# Binding an exposed strand edge on a Burkholderiaceae universal stress protein

This site on a universal stress protein from Burkholderiaceae poses a mixed chemical problem. An exposed β-strand offers backbone hydrogen bonds, but its nonpolar side chains lie among arginines, lysines and glutamates, which are costly to remove from water.

Target sequence: MEHVAPRGLETRMFERILVALDRGRASRCALHKAVDIARSANAKVTAVFVLDHHLTAVDVLRDISEERIFRLFLHEEAENELRYARKMFSSNGVKGRTSMIDTSGESVADAICRAAITENADLVVIGHREPTAFQKIFGNVTSKVVKKSDAFVLLVSEGEEDHIRAGASR

Starting 80-residue minibinder: PPPQTVRARAADGDPDTSLEVTRTGDTLRTRLRDGGFTMYDTLDLSDWTPDEVVEDIRELFENFGLDEAALPDVDAMIRA

Predicted starting complex, target first:
């Protein structure tokens, strides 16, 4: 019987970490955790922010001018979080970069998976704020990433403790 | 100094696939378009070796089928 799961992350050599950011405070907790892991592993980090265009009520009332203003707002929010990430990289001596993803037709989970594959990530760190939205995003990202690349997925929550177990062992 | 920009199109002529690389000082920005997917990367060149950056961009060219004629210009931009 040889499939008892390893306990710690040090049994794997992480080289490229992807952390998914959004507007919430759990996102910054995920970023801090990704930076801590990268420092210990001497890994590169990519912080990704996926623009979410699912604002149905705004879509009903939009014209060209309103659409431009809305897109500028979305870009500004993303840039603020990505700038914070770049500052965290610099302040902690971590090799990092940021990526803003704008997509029409892909879900947020699909975009995160595509980014993880493109960056050859071996660890994907995801923060969550809402349990319901979390389970859908986590399930989609985990199944796609694990199927294509032996990457680990780490979940980080605000406040209490991290759920460190990437996937169910066994 | 004014930004330097290099543009690449798909090698097969697909109008929906392109890359734009812009350097301002030590900041390198890329905009990759592939259909409805757009990815905007930002990287501080002072934190990376030029070889690492060039290799990552070569992988983008390969993965998205971009015309490699632009690669020497990107290499020169990164090493400037």
């Amino acid at each position: 019987m040889e499939h008892v799961a390893p306990r710690g992350l040090e049994t794997r050599m992480f080289e490229r970490i992807l952390v998914a950011l959004d507007r919430g405070r759990a996102s910054r907790c995920a970023l801090h955790k990704a930076v801590d892991i990268a420092r210990s592993a001497n890994a590169k980090v990519t912080a990704v922010f996926v623009l979410d265009h699912h604002l149905t009520a705004v879509d009903v009332l939009r014209d060209i001018s309103e659409e431009r203003i809305f897109r500028l707002f979305l870009h500004e929010e993303a840039e603020n979080e990505l700038r914070y990430a770049r500052k965290m990289f610099s302040s902690n001596g971590v090799k990092g970069r940021t990526s803003m993803i704008d997509t029409s037709g892909e879900s947020v989970a699909d975009a995160i998976c595509r980014a993880a594959i493109t960056e050859n990530a071996d660890l994907v760190v995801i923060g969550h704020r809402e349990p319901t939205a979390f389970q859908k995003i986590f399930g989609n990202v985990t199944s796609k990433v694990v199927k294509k690349s032996d990457a680990f997925v780490l979940l980080v929550s605000e406040g209490e403790e991290d759920h460190i177990r990437a996937g169910a062992s066994r | 100094p004014p930004p330097q920009t290099v543009r690449a199109r798909a090698a097969d002529g697909d109008p929906d696939t392109s890359l734009e690389v812009t350097r301002t000082g030590d900041t390198l920005r890329t905009r990759l378009r592939d259909g409805g997917f757009t990815m905007y990367d930002t990287l501080d060149l002072s934190d990376w070796t030029p070889d690492e950056v060039v290799e990552d961009i070569r992988e983008l060219f390969e993965n998205f089928g971009l015309d490699e004629a632009a690669l020497p210009d990107v290499d020169a931009m990164i090493r400037a």

All structures and outcomes here are predicted, and none comes from measurement.

The binder's fourth strand pairs with the target backbone from Thr98 to Ser104, while its first helix presents acidic side chains to target Arg16, Lys95 and Arg97. Each trial mutates the current lead, initially this starting binder.

## Trial 1: Asp34 to Asn, Glu52 to Asp

The variant with aspartate 34 to asparagine and glutamate 52 to aspartate shows a large loss in predicted affinity. In the current lead, Asp34 on the third strand forms a salt bridge with target Arg114, as Glu52 on the first helix does with target Lys95. Neutralizing one acid and shortening the other may weaken both, but the variant has no reliable pose to inspect.

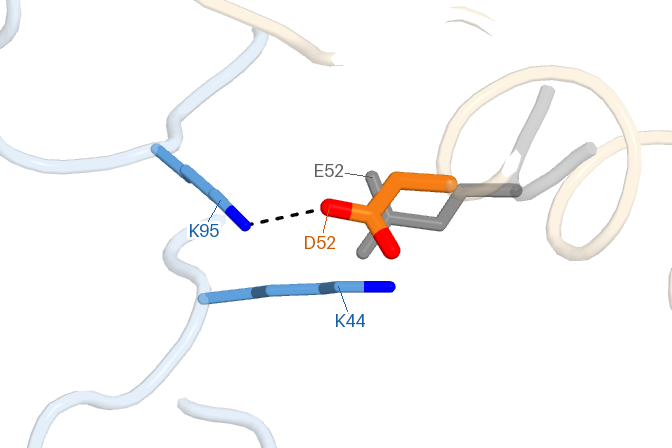
Glutamate 52 to aspartate near target Lys44 and Lys95, with the old side chain gray, the new one orange and target residues blue. Dashes in these pictures mark polar contacts in a single prediction; only those that persist from model to model count as bonds in the text.

## Trial 2: Thr42 to Val, Trp48 to Asp

Threonine 42 to valine with tryptophan 48 to aspartate is predicted to make binding far worse. Binder Thr42 pairs with target Thr98 and touches Arg86, while the loop residue Trp48 lies against target Lys44, Lys95 and Gly96. No dependable complex emerges, perhaps because a small carboxylate cannot replace the broad indole ring.

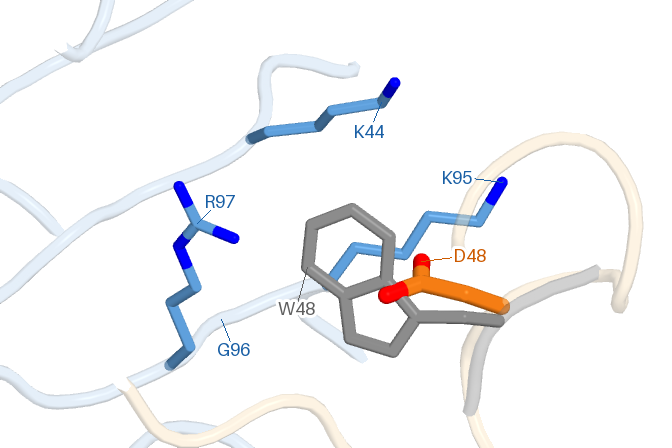
Tryptophan 48 to aspartate, overlaid on the earlier pose, near target Lys44, Lys95 and Gly96.

## Trial 3: Glu59 to Asp, Leu60 to Val

Against the current lead, glutamate 59 to aspartate with leucine 60 to valine ranks about equally for predicted binding. These first-helix positions only graze target Asn120 and Thr118, respectively. Aspartate keeps its marginal contact and valine withdraws, so little appears to be at stake. Neither is retained.

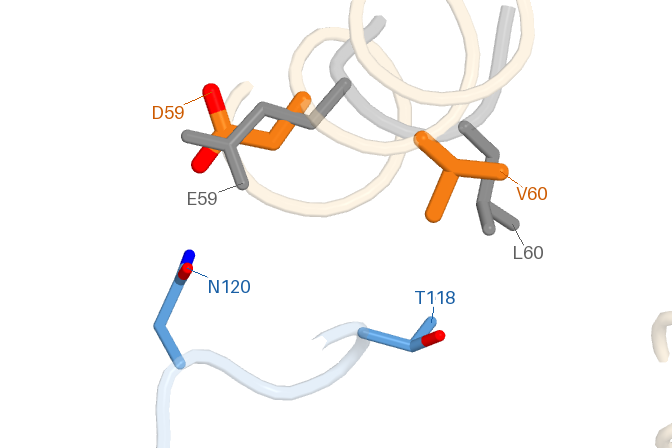
Glutamate 59 to aspartate and leucine 60 to valine, near target Thr118 and Asn120.

## Trial 4: Met39 to Asn, Tyr40 to Thr

With methionine 39 to asparagine and tyrosine 40 to threonine, predicted binding stays about level. On the pairing strand, Asn39 keeps contact with target Ile101 but not Ser99 or Thr118. Thr40 keeps the backbone hydrogen bond to target Met100 without tyrosine's packing. The binder also loses its Asp34 salt bridge, while its Asp47 gains a possibly compensating hydrogen bond to target Ser90. The current lead stands.

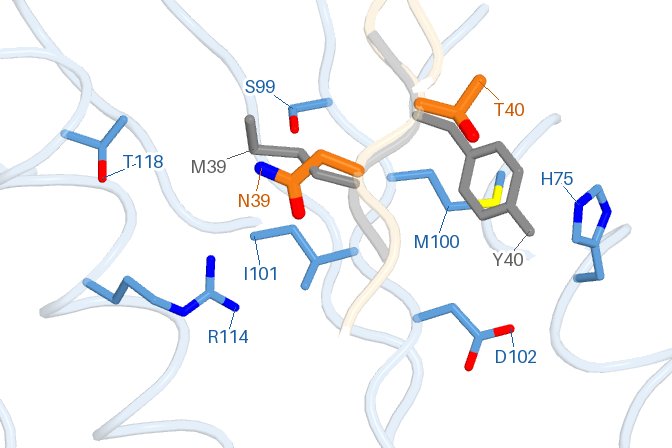
Methionine 39 to asparagine and tyrosine 40 to threonine, near target Ser99, Met100 and Ile101.

## Trial 5: Asp34 to Glu, Trp48 to Phe

Calculations indicate that aspartate 34 to glutamate with tryptophan 48 to phenylalanine strongly disfavors complex formation. Charge and aromatic character are conserved, yet the binder cannot be placed with confidence. Exact reach toward target Arg114, or ring size against target Lys95 and Gly96, may matter.

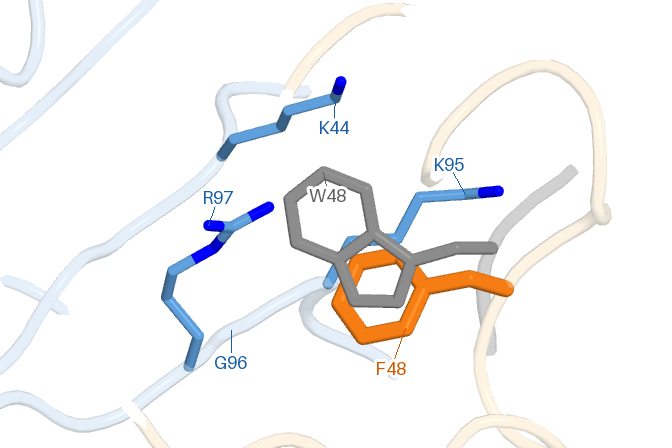
Tryptophan 48 to phenylalanine near target Lys44, Lys95 and Gly96.

## Trial 6: Phe37 to Glu, Tyr40 to Ser

Under phenylalanine 37 to glutamate and tyrosine 40 to serine, predicted affinity falls sharply. The original rings cover target Ile101 and Arg114, and target Met100, respectively. The variant finds no convincing pose, plausibly because a charge suits isoleucine poorly and serine supports a strand less well than tyrosine.

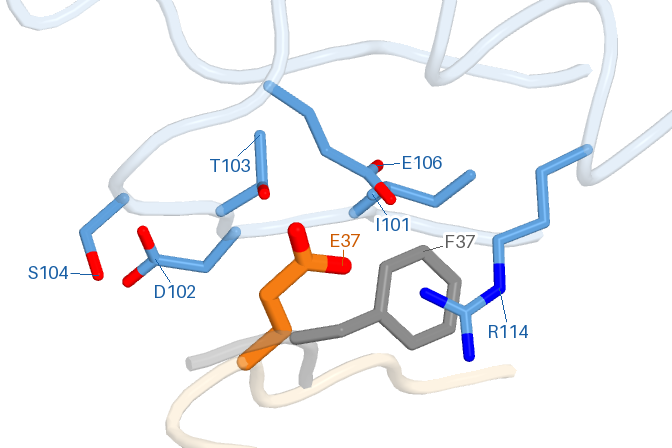
Phenylalanine 37 to glutamate, overlaid on the earlier pose, near target Ile101 and Arg114.

## Trial 7: Met39 to Gln, Leu43 to Asp

The variant with methionine 39 to glutamine and leucine 43 to aspartate shows a loss in computed affinity. Gln39 hydrogen-bonds to target Ser99 but leaves target Thr118. Target Arg97, previously against Leu43, now forms salt bridges with binder Asp43 and Asp41 instead of Asp56. These polar contacts may not repay the cost of shedding water.

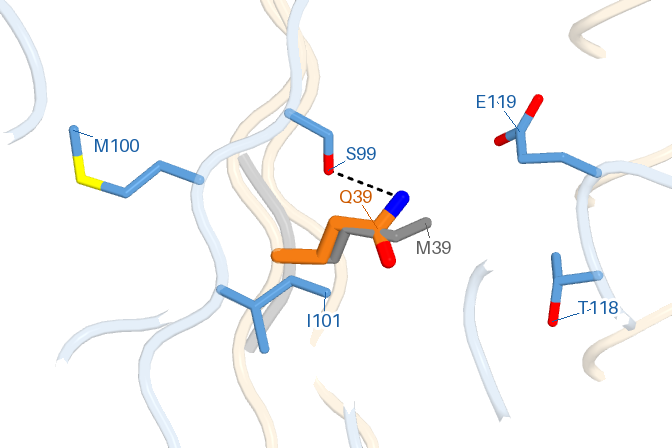
Methionine 39 to glutamine near target Ser99, Ile101 and Thr118.

## Trial 8: Glu20 to Ile, Phe37 to Trp

Glutamate 20 to isoleucine with phenylalanine 37 to tryptophan is predicted to make binding better. Trp37 rests on target Ile101 and Arg114, as phenylalanine does, and position 20 on the second strand makes no lasting target contact in either form. A larger ring or isoleucine's preference for strands could contribute. This variant becomes the current lead.

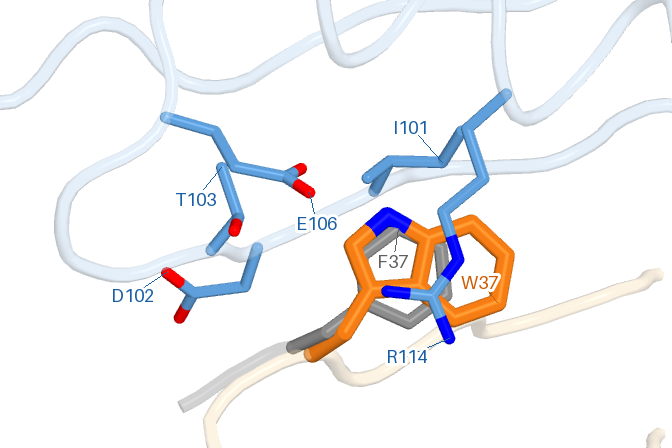
Phenylalanine 37 to tryptophan near target Ile101 and Arg114.

## Trial 9: Trp37 to Phe, Tyr40 to His

Against the current lead, tryptophan 37 to phenylalanine with tyrosine 40 to histidine ranks far lower for predicted binding. Phe37 still meets target Ile101 and Arg114, while His40 keeps the backbone bond to target Met100 but loses the packing. Threonine loses it too in trial 4, so the contacts do not explain so large a drop.

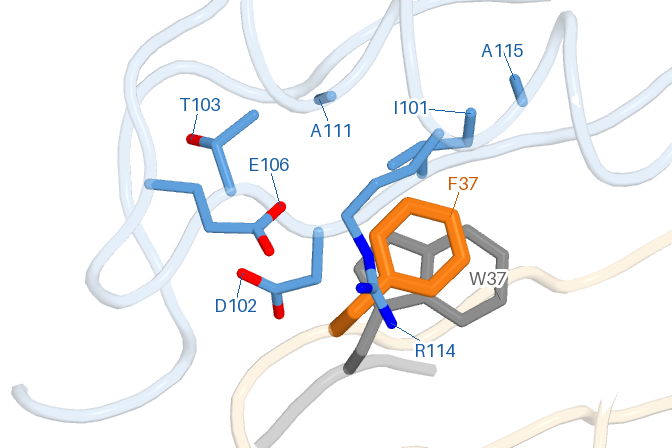
Tryptophan 37 to phenylalanine near target Ile101, Ala111 and Arg114.

## Trial 10: Asp44 to Arg, Phe64 to Leu

With aspartate 44 to arginine and phenylalanine 64 to leucine, predicted binding drops steeply. On the fourth strand, Arg44 turns a faint contact with target Ser90 into a hydrogen bond. However, Leu64 on the first helix loses phenylalanine's contact with target Thr118, and binder Gly36 loses its backbone bond to target Ser104, suggesting that this end of the interface loosens.

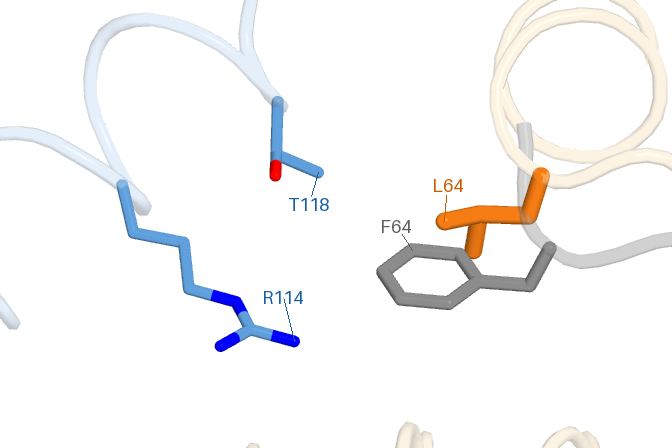
Phenylalanine 64 to leucine near target Arg114 and Thr118.

## Trial 11: Tyr40 to Glu, Trp48 to Ile

Calculations indicate that tyrosine 40 to glutamate with tryptophan 48 to isoleucine strongly disfavors binding. In the current lead, Tyr40 covers target Met100, and Trp48 both touches target Gly96 and hydrogen-bonds to its backbone. Isoleucine's side chain cannot donate such a bond, which may partly explain why no trustworthy pose results.

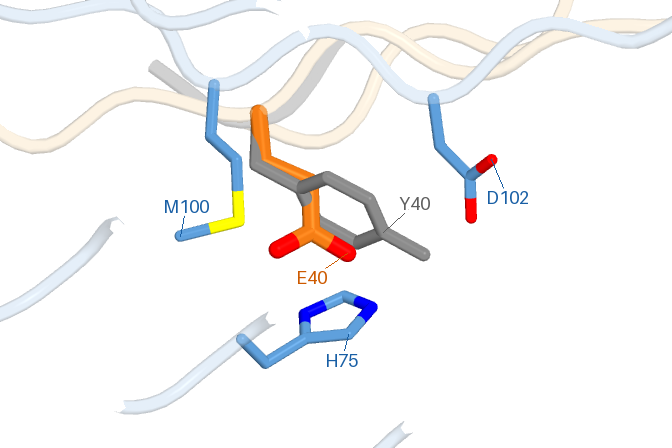
Tyrosine 40 to glutamate, overlaid on the earlier pose, near target His75, Met100 and Asp102.

## Trial 12: Tyr40 to Arg, Trp48 to Val

Under tyrosine 40 to arginine and tryptophan 48 to valine, modelled affinity falls sharply. The rings against target Met100 and Gly96 are again removed, and the placement is again uncertain. Opposite charges at position 40 fare alike, which points toward the missing aromatics as the shared cause.

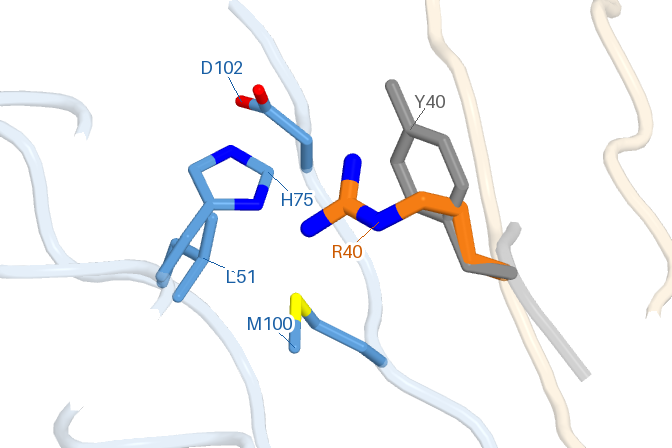
Tyrosine 40 to arginine, overlaid on the earlier pose, near target Leu51, His75 and Met100.

## Trial 13: Asp34 to Trp, Asp41 to Thr

The variant with aspartate 34 to tryptophan and aspartate 41 to threonine shows a loss in predicted affinity. Trp34 trades the salt bridge with target Arg114 for packing. On the pairing strand, Thr41 keeps the hydrogen bond to target Ser99, touches target Arg97 and removes a negative charge near target Glu119. Either mutation could be responsible.

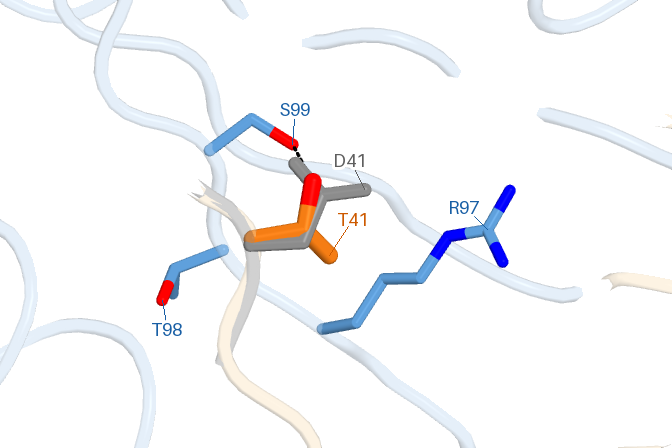
Aspartate 41 to threonine near target Arg97, Thr98 and Ser99.

## Trial 14: Trp37 to Phe, Asp47 to Ser

Tryptophan 37 to phenylalanine with aspartate 47 to serine is predicted to make little difference to binding. Phe37 keeps target Ile101 and Arg114, while loop position 47 loses its hydrogen bond to target Ser90. Either ring therefore seems acceptable at 37, which casts suspicion on histidine in trial 9. The current lead stands.

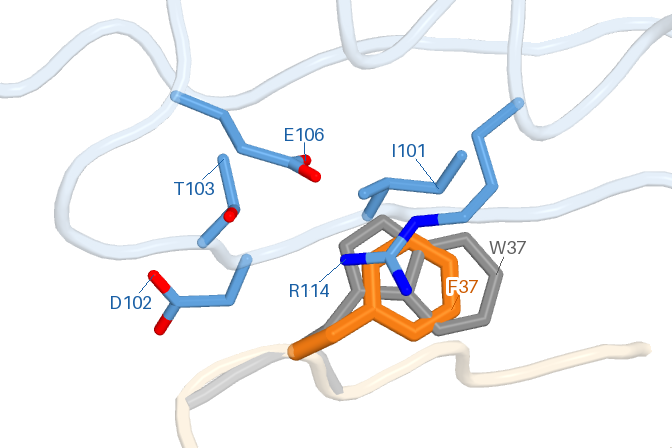
Tryptophan 37 to phenylalanine near target Ile101 and Arg114.

## Trial 15: Trp48 to Asp, Glu52 to Asp

Against the current lead, tryptophan 48 to aspartate with glutamate 52 to aspartate ranks far lower for predicted binding. Asp52 retains the salt bridge to target Lys95 without the packing, but Asp48 makes no lasting contact. Binder Thr42 also loses its backbone bond to target Thr98, suggesting that the indole holds down this end of the strand.

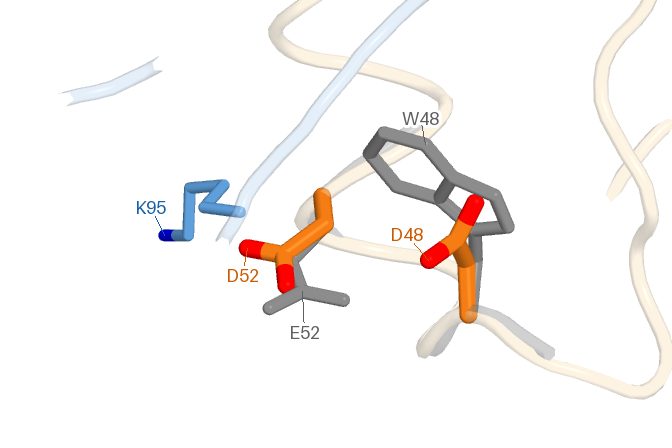
Tryptophan 48 to aspartate and glutamate 52 to aspartate near target Lys95, with the old binder overlaid on the new pose.

## Trial 16: Tyr40 to Arg, Glu52 to Arg

With tyrosine 40 to arginine and glutamate 52 to arginine, predicted binding drops steeply. The ring on target Met100 is gone, and the partner of target Lys95 becomes positive. Repulsion is a plausible contributor, although there is no reliable pose to confirm it.

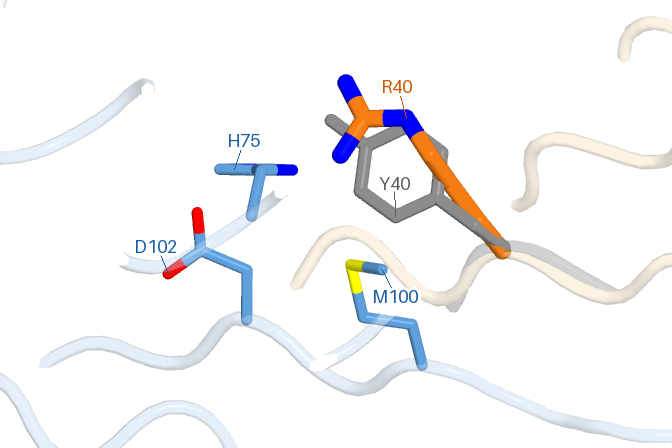
Tyrosine 40 to arginine, overlaid on the earlier pose, near target His75, Met100 and Asp102.

## Trial 17: Asp12 to Asn, Asn63 to Gln

Calculations indicate that aspartate 12 to asparagine with asparagine 63 to glutamine favors complex formation. On the first helix, Asn63 only brushes target Thr118, whereas Gln63, one methylene longer, hydrogen-bonds to its backbone. Added reach is a likely explanation, though loop position 12 could act indirectly despite lacking stable target contact. Both mutations enter the current lead.

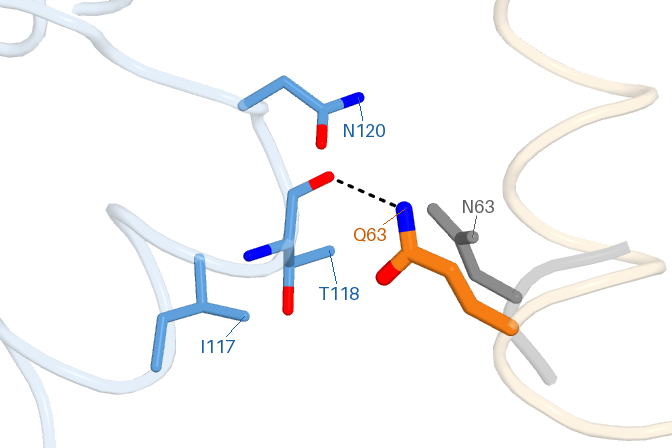
Asparagine 63 to glutamine near target Ile117, Thr118 and Asn120.

## Trial 18: Asp41 to Ser, Pro72 to Ala

Under aspartate 41 to serine and proline 72 to alanine, predicted affinity rises. Ser41 keeps the hydrogen bond to target Ser99 and gives up a salt bridge with target Arg97, but no longer sets a like charge beside target Glu119. That relief may help, although threonine offers it too in the unfavorable pair of trial 13. Position 72, on the second helix and off the interface, may also contribute. Both mutations are kept.

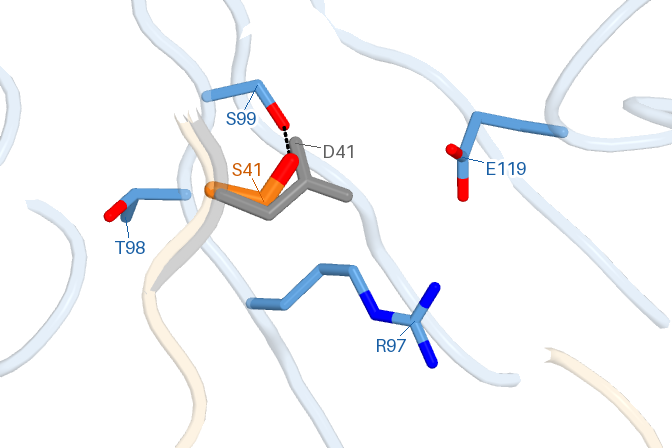
Aspartate 41 to serine near target Arg97, Ser99 and Glu119.

## The resulting design and what the target favors

The best design combines the mutations of trials 8, 17 and 18 and ranks far above the start for predicted binding, with a confidently modelled interface.

Final sequence: PPPQTVRARAANGDPDTSLIVTRTGDTLRTRLRDGGWTMYSTLDLSDWTPDEVVEDIRELFEQFGLDEAALADVDAMIRA

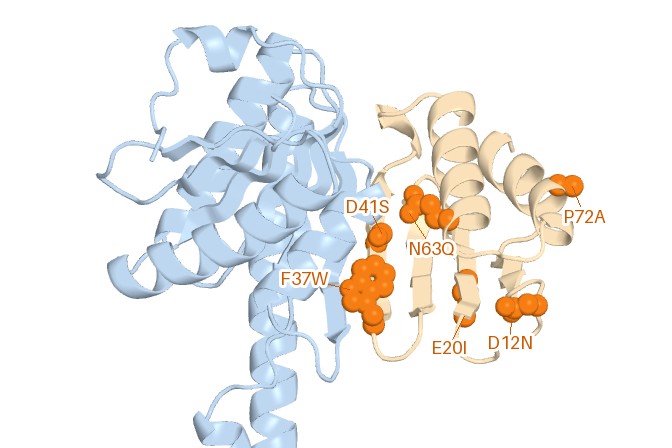
The final complex, with the target pale blue, the binder pale orange and side chains that differ from the start as orange spheres.

The predictions favor a binder strand whose positions 36, 38, 40 and 42 pair with the target backbone, supported by aromatics at both ends. At one end, Trp48 lies on target Lys44, Lys95 and Gly96, and every variant replacing it fares far worse, though always alongside a second mutation. At the other, tryptophan or phenylalanine at 37 covers target Ile101 and Arg114, and Phe64 meets target Thr118. Between them, Met39 and Tyr40 serve, with asparagine and threonine tolerated together.

Around this core, the predictions favor acids at 34, 52 and 56 facing the target's arginines and lysines, a small neutral hydroxyl at 41, and glutamine at 63 to reach the target backbone. They argue against shrinking residues 48 or 64, placing charge at 37, 40 or 43, and shortening the acid at 52 or reversing its charge, although none of these changes is tested alone.